Target, a class B acid phosphatase from Actinomycetes (possibly a single domain of it): MNLKGACAVVLAATALTATALSGTASAAPSTLPSYSQWQADVKQAVDPVIPWLRDRVAQGGSKLAIVLDIDNTSLETEYNPGRPNKPVLAVAQWADQHNVSVLFVTARTSSSSARSQLGSAGYPVDGICTRQSGEGTAEGKQRCRRELTEEGYTITANIGNRSTDLEGGDYERGFKLPDYDGQLS

Starting binder, a 126-residue nanobody: EVQLQASGGGLVQAGGSLRLSCAASGRTSKIIDMAWFRQAPGKEREFVTAIRVRLGRTSYTDSVKGRFTISRDNAKNTVYLEMNSLKPEDTAVYYCATLEPFENSLAISESEYNYWGQGTQVTVSS

Here is the predicted structure of the unmutated complex.
């Protein structure tokens, strides 16, 4: 078990290689891909969104919206904190240009902090719904989509990287971004 | 842009009642919440009540619960504040305000509200 318990350090001639250490390669080793691979995986997941939205908008309806998760979906929280995830930003900008509201549903508990970061990243922000005290993550996101639907929005696309972002319905189409078996939260 | 017209203030004796109105005009389709705030002489402006206009959900500051009721007439883009059992400490200028970005809770901080009406004076004499 603790193969590295006493040692990790170093591995001996220590310095050379490893190179990594850090928590090392290693139990749940960091199996997160490089930034460029993450972006390729995101692009693959996001590429169908705008074509689908274009067809969906052409079908009509009122108060059309998309719902976006924030961390590791709209923002590059793990790789480049605070920076926009550009394929997702492009979807949000397209939605804004086509009278589709851009709404955020997040496990964060502070809407003011989230609004500031999203604005600085260039997102249009037509609303944010946060998790409330005592809620689980999936529970909070389901409540948010239900409240938005009760407010009259039609949530066309729901985009998030965690399975909890997509649990519980109240959207027409879900788009799952990569989370590498939960390693990208 | 949204314009708000508050009216219905006046002078009333303690224990009396007043009904305030706030009519919204302009780009009203984006309004999510409407609220009343008040400012007594020498005090900070404070939250009184708000309503999520489409859903009807309401919130009240503790000092007015049971005495004040907010309601809406969405066809007229108007909210009302019915004030009963008025006390001298309710004397204030009452302001209505609107909020357009969706939030899961009704906001109680004045800094969250986008558009503001002119105030209407309520004076409660003993």
């Amino acid at each position: 078990m603790n193969l590295k318990g006493a040692c990790a350090v170093v591995l001996a001639a220590t310095a050379l290689t490893a190179t990594a250490l850090s928590g090392t390669a290693s139990a749940a080793p960091s199996t997160l891909p490089s930034y460029s691979q993450w972006q390729a995986d995101v692009k693959q997941a996001v590429d169908p969104v705008i074509p689908w939205l274009r067809d969906r908008v052409a079908q009509g309806g009122s108060k059309l919206a998309i719902v976006l998760d924030i961390d590791n979906t709209s923002l590059e929280t793990e790789y480049n904190p605070g920076r926009p995830n550009k394929p997702v930003l492009a979807v949000a900008q397209w939605a804004d240009q086509h009278n589709v509201s851009v709404l955020f549903v997040t496990a964060r508990t502070s809407s003011s902090s989230a609004r500031s970061q999203l604005g600085s990243a260039g997102y249009p922000v037509d609303g944010i719904c946060t998790r409330q005290s005592g809620e689980g993550t999936a529970e909070g996101k389901q409540r948010c989509r239900r409240e938005l639907t009760e407010e009259g929005y039609t949530i066309t696309a729901n985009i998030g990287n965690r399975s909890t972002d997509l649990e519980g319905g109240d959207y027409e189409r879900g788009f799952k971004l990569p989370d590498y078996d939960g390693q990208l939260s | 842009e949204v314009q708000l017209q508050a009216s219905g203030g006046g002078l009333v004796q303690a224990g009396g009642s007043l009904r305030l109105s706030c009519a919204a005009s302009g780009r009203t389709s984006k309004i999510i919440d409407m609220a009343w705030f008040r400012q007594a002489p020498g005090k900070e402006r404070e939250f009184v009540t708000a309503i999520r206009v489409r859903l009807g959900r309401t919130s009240y500051t503790d000092s007015v619960k049971g005495r004040f009721t907010i309601s809406r007439d969405n066809a007229k883009n108007t909210v009302y504040l019915e004030m009963n059992s008025l006390k001298p400490e309710d004397t204030a200028v009452y302001y209505c305000a609107t909020l357009e970005p969706f939030e899961n809770s009704l906001a109680i901080s004045e800094s969250e509200y986008n558009y503001w009406g002119q105030g209407t004076q309520v004076t409660v004499s003993s």

Residues were numbered sequentially along each chain, not by an antibody scheme. All structures and all shifts in binding came from computation, and none was checked experimentally.

The site on the target comprised a strand (Gly127 to Thr130, preceded by the loop residue Asp126) and two helical patches, one carrying Ser111 and Arg115, the other Glu147, Leu148, Glu150 and Glu151. The nanobody's CDR3 met the strand backbone to backbone and reached both patches, while CDR1 and CDR2 gathered around the target's Glu151. Each step was compared with the parent, the best design up to that point.

## Step 1: Ile32Arg and Phe102His

In CDR1, Ile32 rested against the target's Glu151. In CDR3, Phe102 formed backbone hydrogen bonds with the target's Asp126 and Ile128 and packed against Cys129, Leu148 and Glu151. The double substitution ranked lower and gave no reliable binding pose. Both changes put polar groups in place of nonpolar packing surfaces, so either could have been responsible.

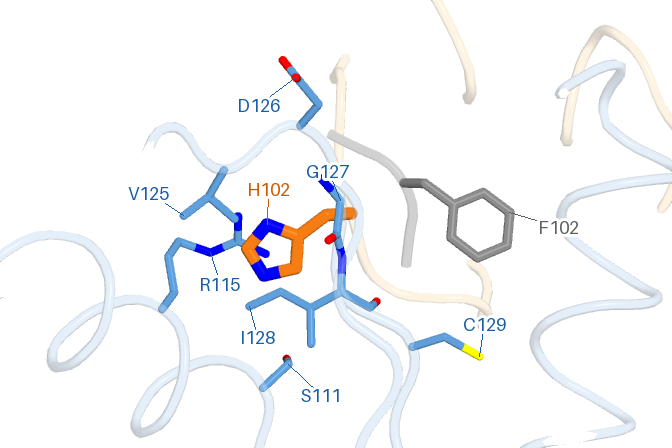
Phe102His overlaid on the parent's pose near target Arg115 and Asp126 to Cys129, with the old side chain gray, the new one orange and target residues blue. The close-ups each come from a single predicted structure, whose polar contacts are dashed; the text counts only contacts that most of the models share.

## Step 2: Ala107Gly

Ala107, in CDR3, had no persistent contact with the target. Removing its methyl group produced a large predicted gain, and this variant became the parent. Gly107 made no lasting contact either, but the binder's Glu112 gained a salt bridge to the target's Arg115. Glycine allows backbone angles that alanine disfavors, which may have let the loop settle into a better fit.

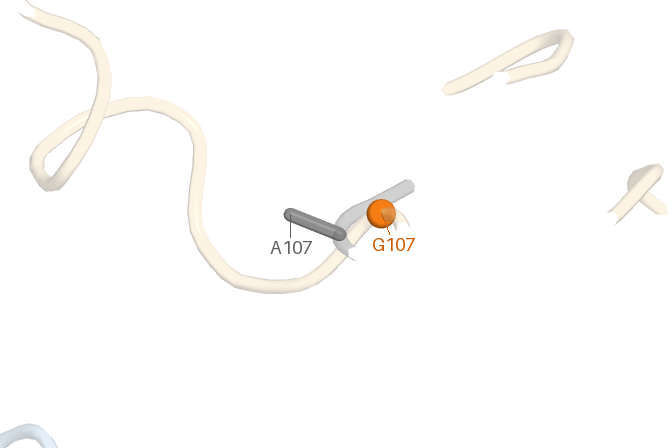
Ala107Gly, with no target residue near enough to be drawn.

## Step 3: Asn104Tyr

Asn104, in CDR3, packed against the target's Cys129 and made two hydrogen bonds to Thr130, one of them to its backbone. With tyrosine there, computed binding went down sharply. The complex could not be modelled with confidence. A bulky ring probably could not reproduce the close hydrogen bonding of a short amide at the strand.

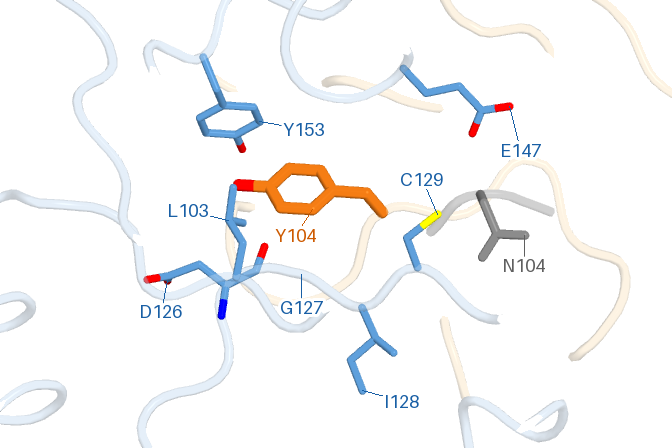
Asn104Tyr on the parent's pose, near target Asp126 to Cys129, Glu147 and Tyr153.

## Step 4: Arg52Tyr and Phe102Leu

Arg52, in CDR2, only grazed the target's Glu151, while Phe102 lay against Cys129, Leu148 and Glu151. The pair was computed to be strongly unfavorable, and its placement was uncertain. Losing a positive charge beside a glutamate or losing the ring's flat packing face might each explain this.

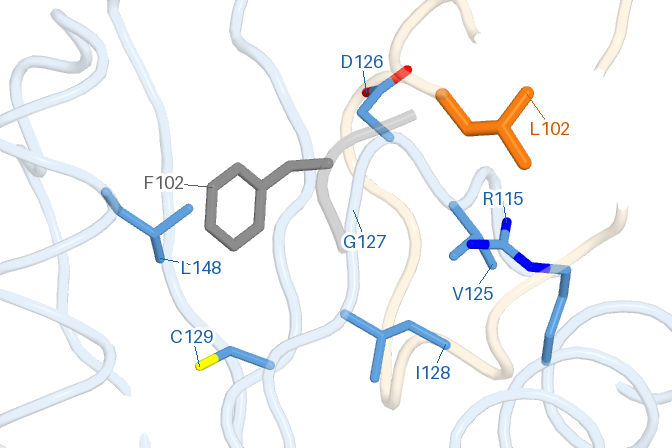
Phe102Leu on the parent's pose, near target Asp126 to Cys129 and Leu148.

## Step 5: Phe102Tyr and Asn104His

These substitutions changed two binder residues along the target's strand: Phe102, bonded to Asp126 and Ile128, and Asn104, bonded to Thr130. The variant underperformed badly in silico, with no dependable pose. Histidine may have disturbed the bonds to Thr130, but its effect could not be separated from that of the added hydroxyl at 102.

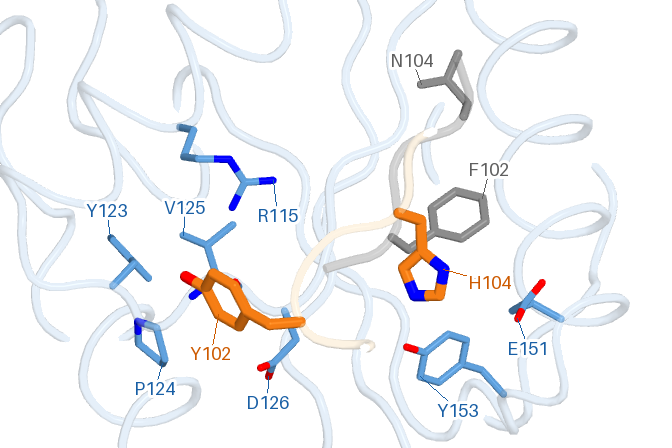
Phe102Tyr and Asn104His on the parent's pose, near target Asp126, Glu151 and Tyr153.

## Step 6: Ile32Ser

Here Ile32, which leaned on the target's Glu151, was changed alone. The result was a large predicted loss, and no convincing complex emerged. One modest contact hardly explained so large an effect, so isoleucine may also have supported the shape of the nanobody's loops.

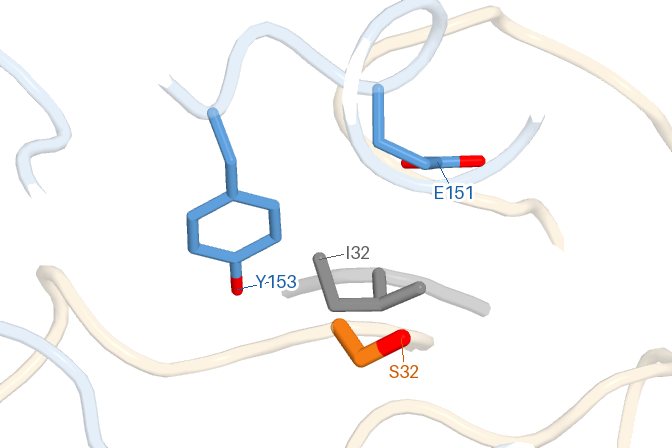
Ile32Ser beside target Glu151 and Tyr153.

## Step 7: Arg54His and Phe102Arg

In the parent, Arg54 of CDR2 hydrogen-bonded to the backbone of the target's Glu150 and Glu151 and packed against Glu151. Phe102 covered the neighboring Leu148. The variant ranked far lower and could not be placed reliably. Histidine lacked arginine's reach toward the helix end, and arginine at 102 would have brought a charge onto a nonpolar patch. Either may have contributed.

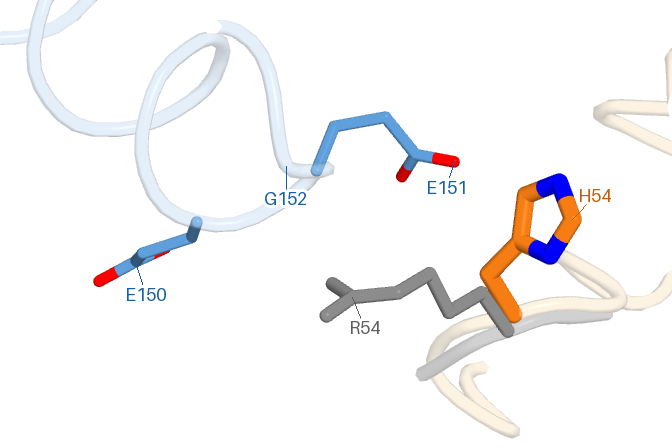
Arg54His on the parent's pose, beside target Glu150, Glu151 and Gly152.

## Step 8: Pro101Tyr and Phe102Ser

Pro101, in CDR3, lightly brushed the target's Arg115, Asp126 and Gly127, and Phe102 packed on Cys129, Leu148 and Glu151. Computed binding fell steeply, leaving no well-defined pose. Serine could in principle keep the backbone bonds but would offer little packing, and a ring one position earlier apparently did not compensate.

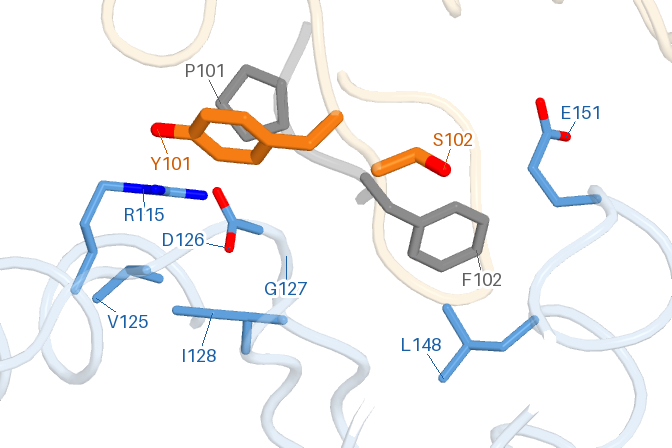
Pro101Tyr and Phe102Ser on the parent's pose, near target Arg115, Asp126 to Ile128 and Leu148.

## Step 9: Asn104Arg

This substitution exchanged the amide bonded to the target's Thr130 for a long, positively charged side chain. It was computed to be highly unfavorable, and the binding mode was unresolved. Arginine is a good hydrogen-bond donor, so the result suggested that length and geometry mattered here beyond polarity alone.

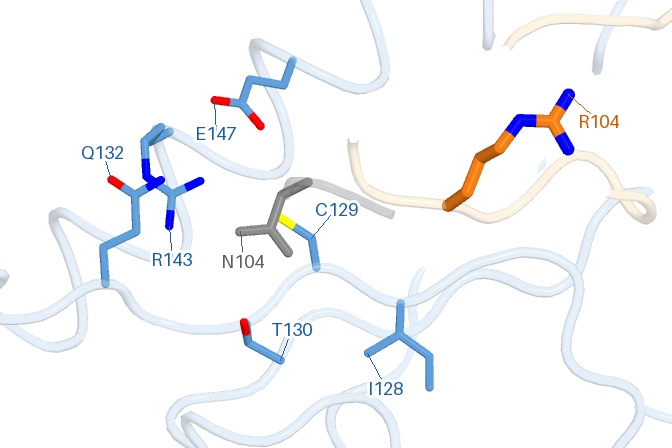
Asn104Arg on the parent's pose, near target Thr130, Arg143 and Glu147.

## Step 10: Glu103Lys and Asn104Leu

Glu103, in CDR3, hydrogen-bonded to the target's Ser111 and formed a salt bridge with Arg115, while Asn104 engaged Cys129 and Thr130. A large predicted loss followed, without a trustworthy pose. Lysine would have set a positive charge against Arg115, and leucine's side chain cannot hydrogen-bond, so both were plausible causes.

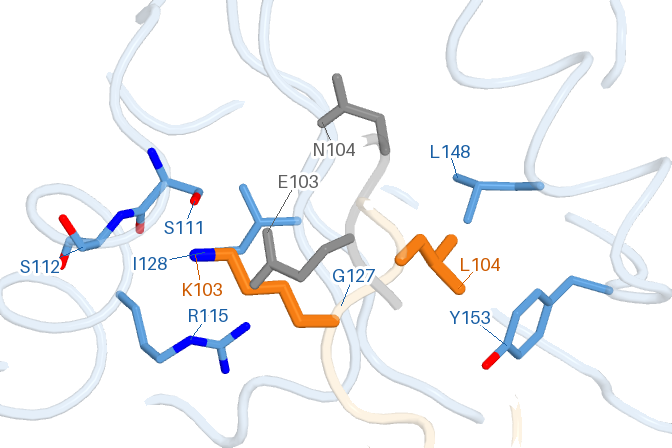
Glu103Lys and Asn104Leu on the parent's pose, near target Ser111, Arg115 and Ile128.

## Step 11: Leu55Ala and Leu99Gly

Leu55, in CDR2, packed against the target's Glu150, whereas Leu99, in CDR3, had no regular target contact. Trimming both made the design rank much lower, with no clear docking position. The cost may have come from lost packing at 55, from a less well supported CDR3, or from both.

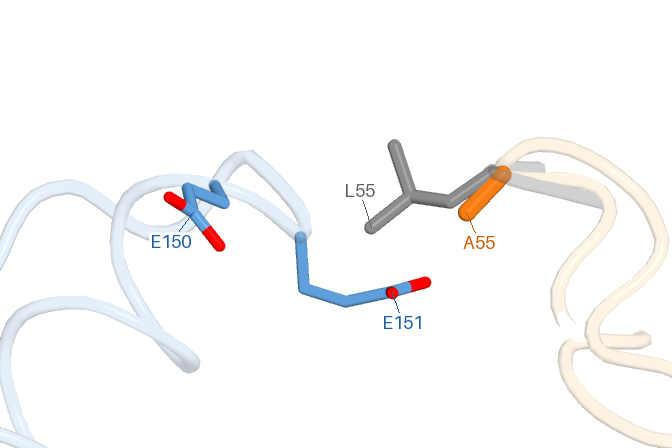
Leu55Ala on the parent's pose, beside target Glu150 and Glu151.

## Step 12: Ile32Phe

Ile32, the CDR1 contact with the target's Glu151, was given a larger, aromatic side chain. This variant underperformed the parent by a wide margin in silico, and its pose was unreliable. Together with the serine result, this suggested that the position needed a particular size and shape, and that being nonpolar was not enough.

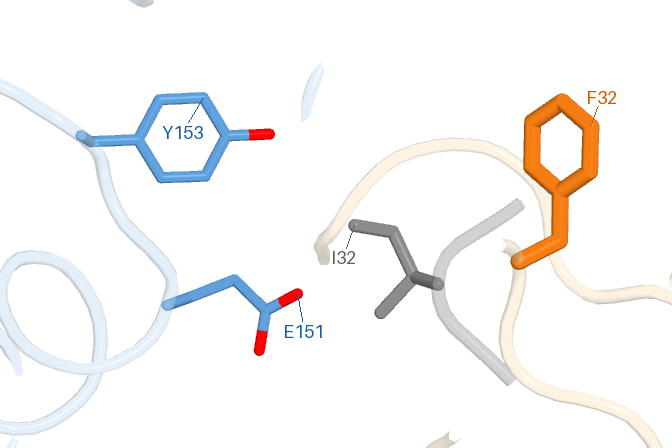
Ile32Phe on the parent's pose, beside target Glu151 and Tyr153.

## Step 13: Ile32Leu and Glu103Asp

Both substitutions were conservative. One moved the branch point of Ile32, next to the target's Glu151, and the other shortened the acid bonded to the target's Ser111 and Arg115. Computed binding dropped heavily, and no credible pose was found. Earlier results made position 32 a suspect, though this pair could not assign the cause.

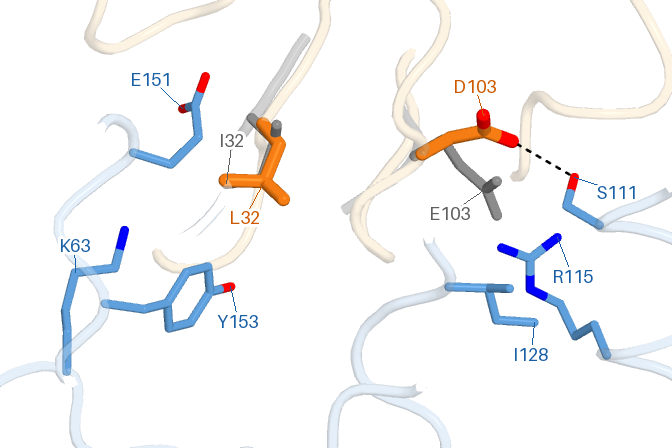
Ile32Leu and Glu103Asp, with target Ser111, Arg115, Glu151 and Tyr153.

## Step 14: Pro101Ile and Phe102Tyr

Pro101 made only glancing contact with the target's Arg115, Asp126 and Gly127, and Phe102 paired with the strand while packing on Cys129, Leu148 and Glu151. The variant ranked far higher and became the parent.

Tyr102 kept the backbone bonds to the target's Asp126 and Ile128 and the packing on Leu148 and Glu151, but lost the Cys129 contact. Ile101 skimmed the target's Val125, Asp126 and Gly127, and the binder's Glu112 now also packed against Arg115. Isoleucine favors an extended backbone, which may have helped the strand pairing, although neither substitution was tested alone. Tyrosine was evidently acceptable in this setting, which cast more suspicion on Asn104His in step 5.

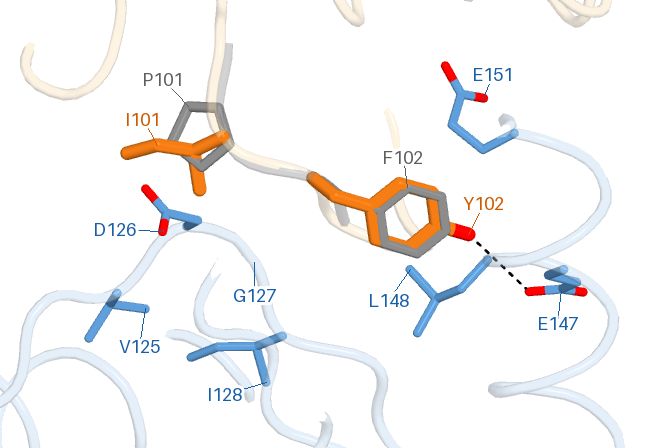
Pro101Ile and Phe102Tyr, near target Val125 to Ile128, Leu148 and Glu151.

## Step 15: Asn104Trp

In the new parent, Asn104 packed on the target's Cys129 and hydrogen-bonded to the backbone of Thr130. Tryptophan brought a large predicted loss. It packed against the target's Glu147 instead, giving up both earlier contacts, and the binder's Tyr102 lost its packing on Glu151. The indole seemed too large to sit at the strand and may have displaced its neighbor.

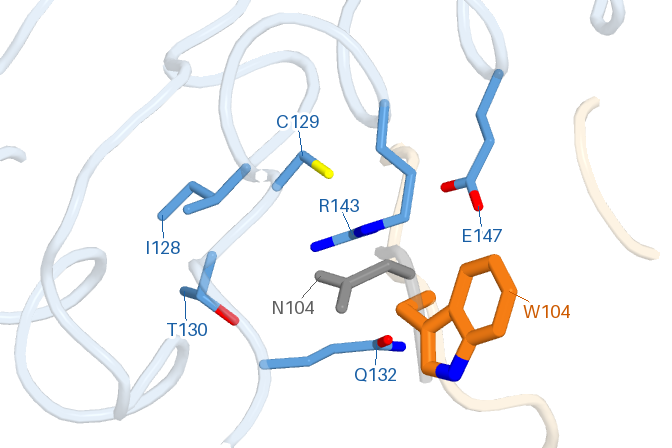
Asn104Trp, near target Cys129, Thr130, Arg143 and Glu147.

## Step 16: Tyr102Gln and Asn104Lys

Tyr102 lay on the target's Leu148 and Glu151, and Asn104 on Cys129 and Thr130. The combination was computed to be very unfavorable, with no confidently placed complex. Two flexible polar chains probably replaced neither the ring's packing nor the amide's close fit, though their separate costs were unknown.

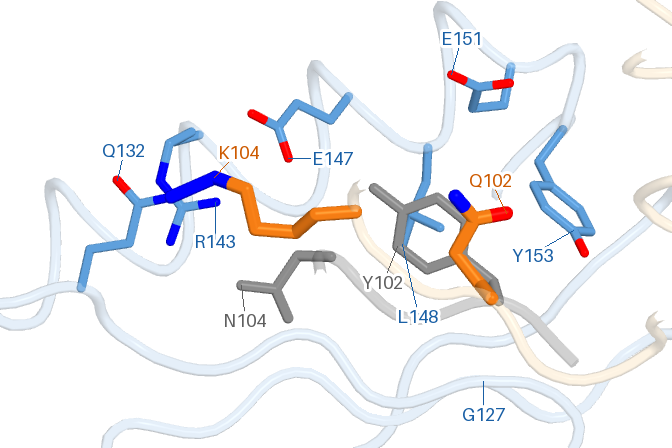
Tyr102Gln and Asn104Lys, near target Glu147, Leu148 and Glu151.

## Step 17: Leu55Ile and Glu103Asp

Leu55 packed against the target's Glu150, and Glu103 bonded to Ser111 and Arg115. The variant outperformed the parent in silico and was carried forward.

Ile55 touched the target's Glu150 and Glu151 only lightly. Asp103 kept both the hydrogen bond and the salt bridge, and the binder's Asn104 gained a backbone hydrogen bond with the target's Ile128. The shorter acid may have drawn CDR3 closer to the strand, but the gain belonged to the pair. Its tolerance here pointed toward Ile32Leu as the problem in step 13, though the parents differed.

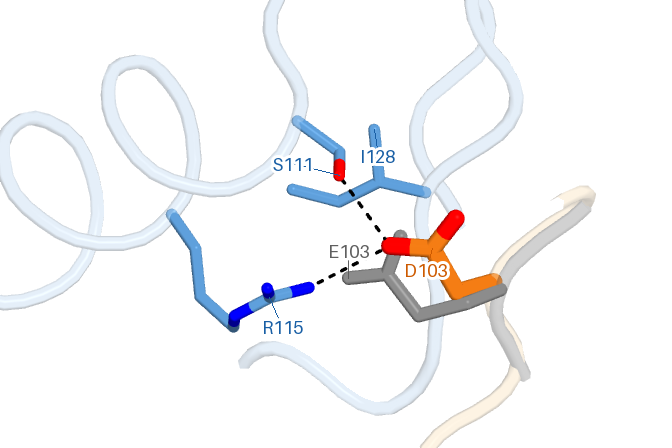
Glu103Asp, with target Ser111, Arg115 and Ile128.

## The resulting design

The best design overall: EVQLQASGGGLVQAGGSLRLSCAASGRTSKIIDMAWFRQAPGKEREFVTAIRVRIGRTSYTDSVKGRFTISRDNAKNTVYLEMNSLKPEDTAVYYCATLEIYDNSLGISESEYNYWGQGTQVTVSS

It carried Leu55Ile, Pro101Ile, Phe102Tyr, Glu103Asp and Ala107Gly, ranked far higher than the start, and had a confidently predicted interface. In this model, Ile101 packed on the target's Arg115, Arg52 packed on Glu151, and Asn104 made both hydrogen bonds to Thr130.

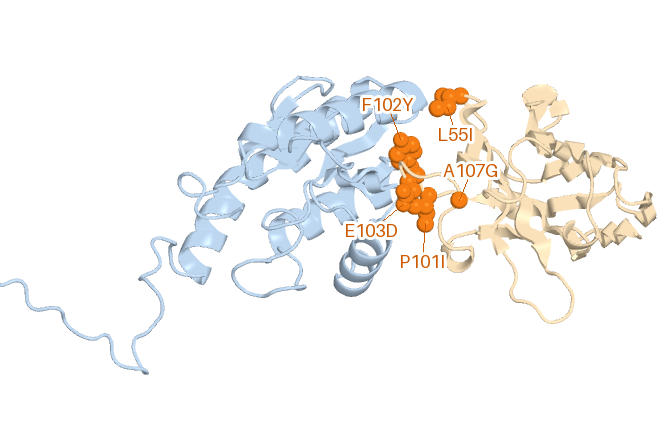
The whole complex, with the target pale blue, the binder pale orange and side chains that differ from the start as orange spheres.

## What the predictions favored

The predictions favored a CDR3 that paired with the target's strand through backbone bonds from binder positions 102 and 104. Position 102 suited phenylalanine or tyrosine lying over the target's Leu148 and Glu151, and position 104 suited a compact asparagine at Cys129 and Thr130. The target's Ser111 and Arg115 called for an acid at 103, with Glu112 as a second partner for Arg115. Glycine at 107 helped without contacting the target, and isoleucine at 101 was favorable in combination with Tyr102.

Around the target's Glu151, the best model retained Arg52 and Arg54, although Arg54 sat close to the like-charged Lys63 of the target. Leucine or isoleucine served at 55. Ile32 appeared worth keeping even though it was not among the final model's main contacts, since every variant that replaced it ranked lower.

The clearest things to avoid were long or bulky side chains at 104 and smaller polar or larger aromatic ones at 32. On the weaker evidence of paired substitutions, the predictions also disfavored removing the six-membered ring at 102, reversing the charge at 103, replacing either CDR2 arginine, and trimming Leu55 together with Leu99.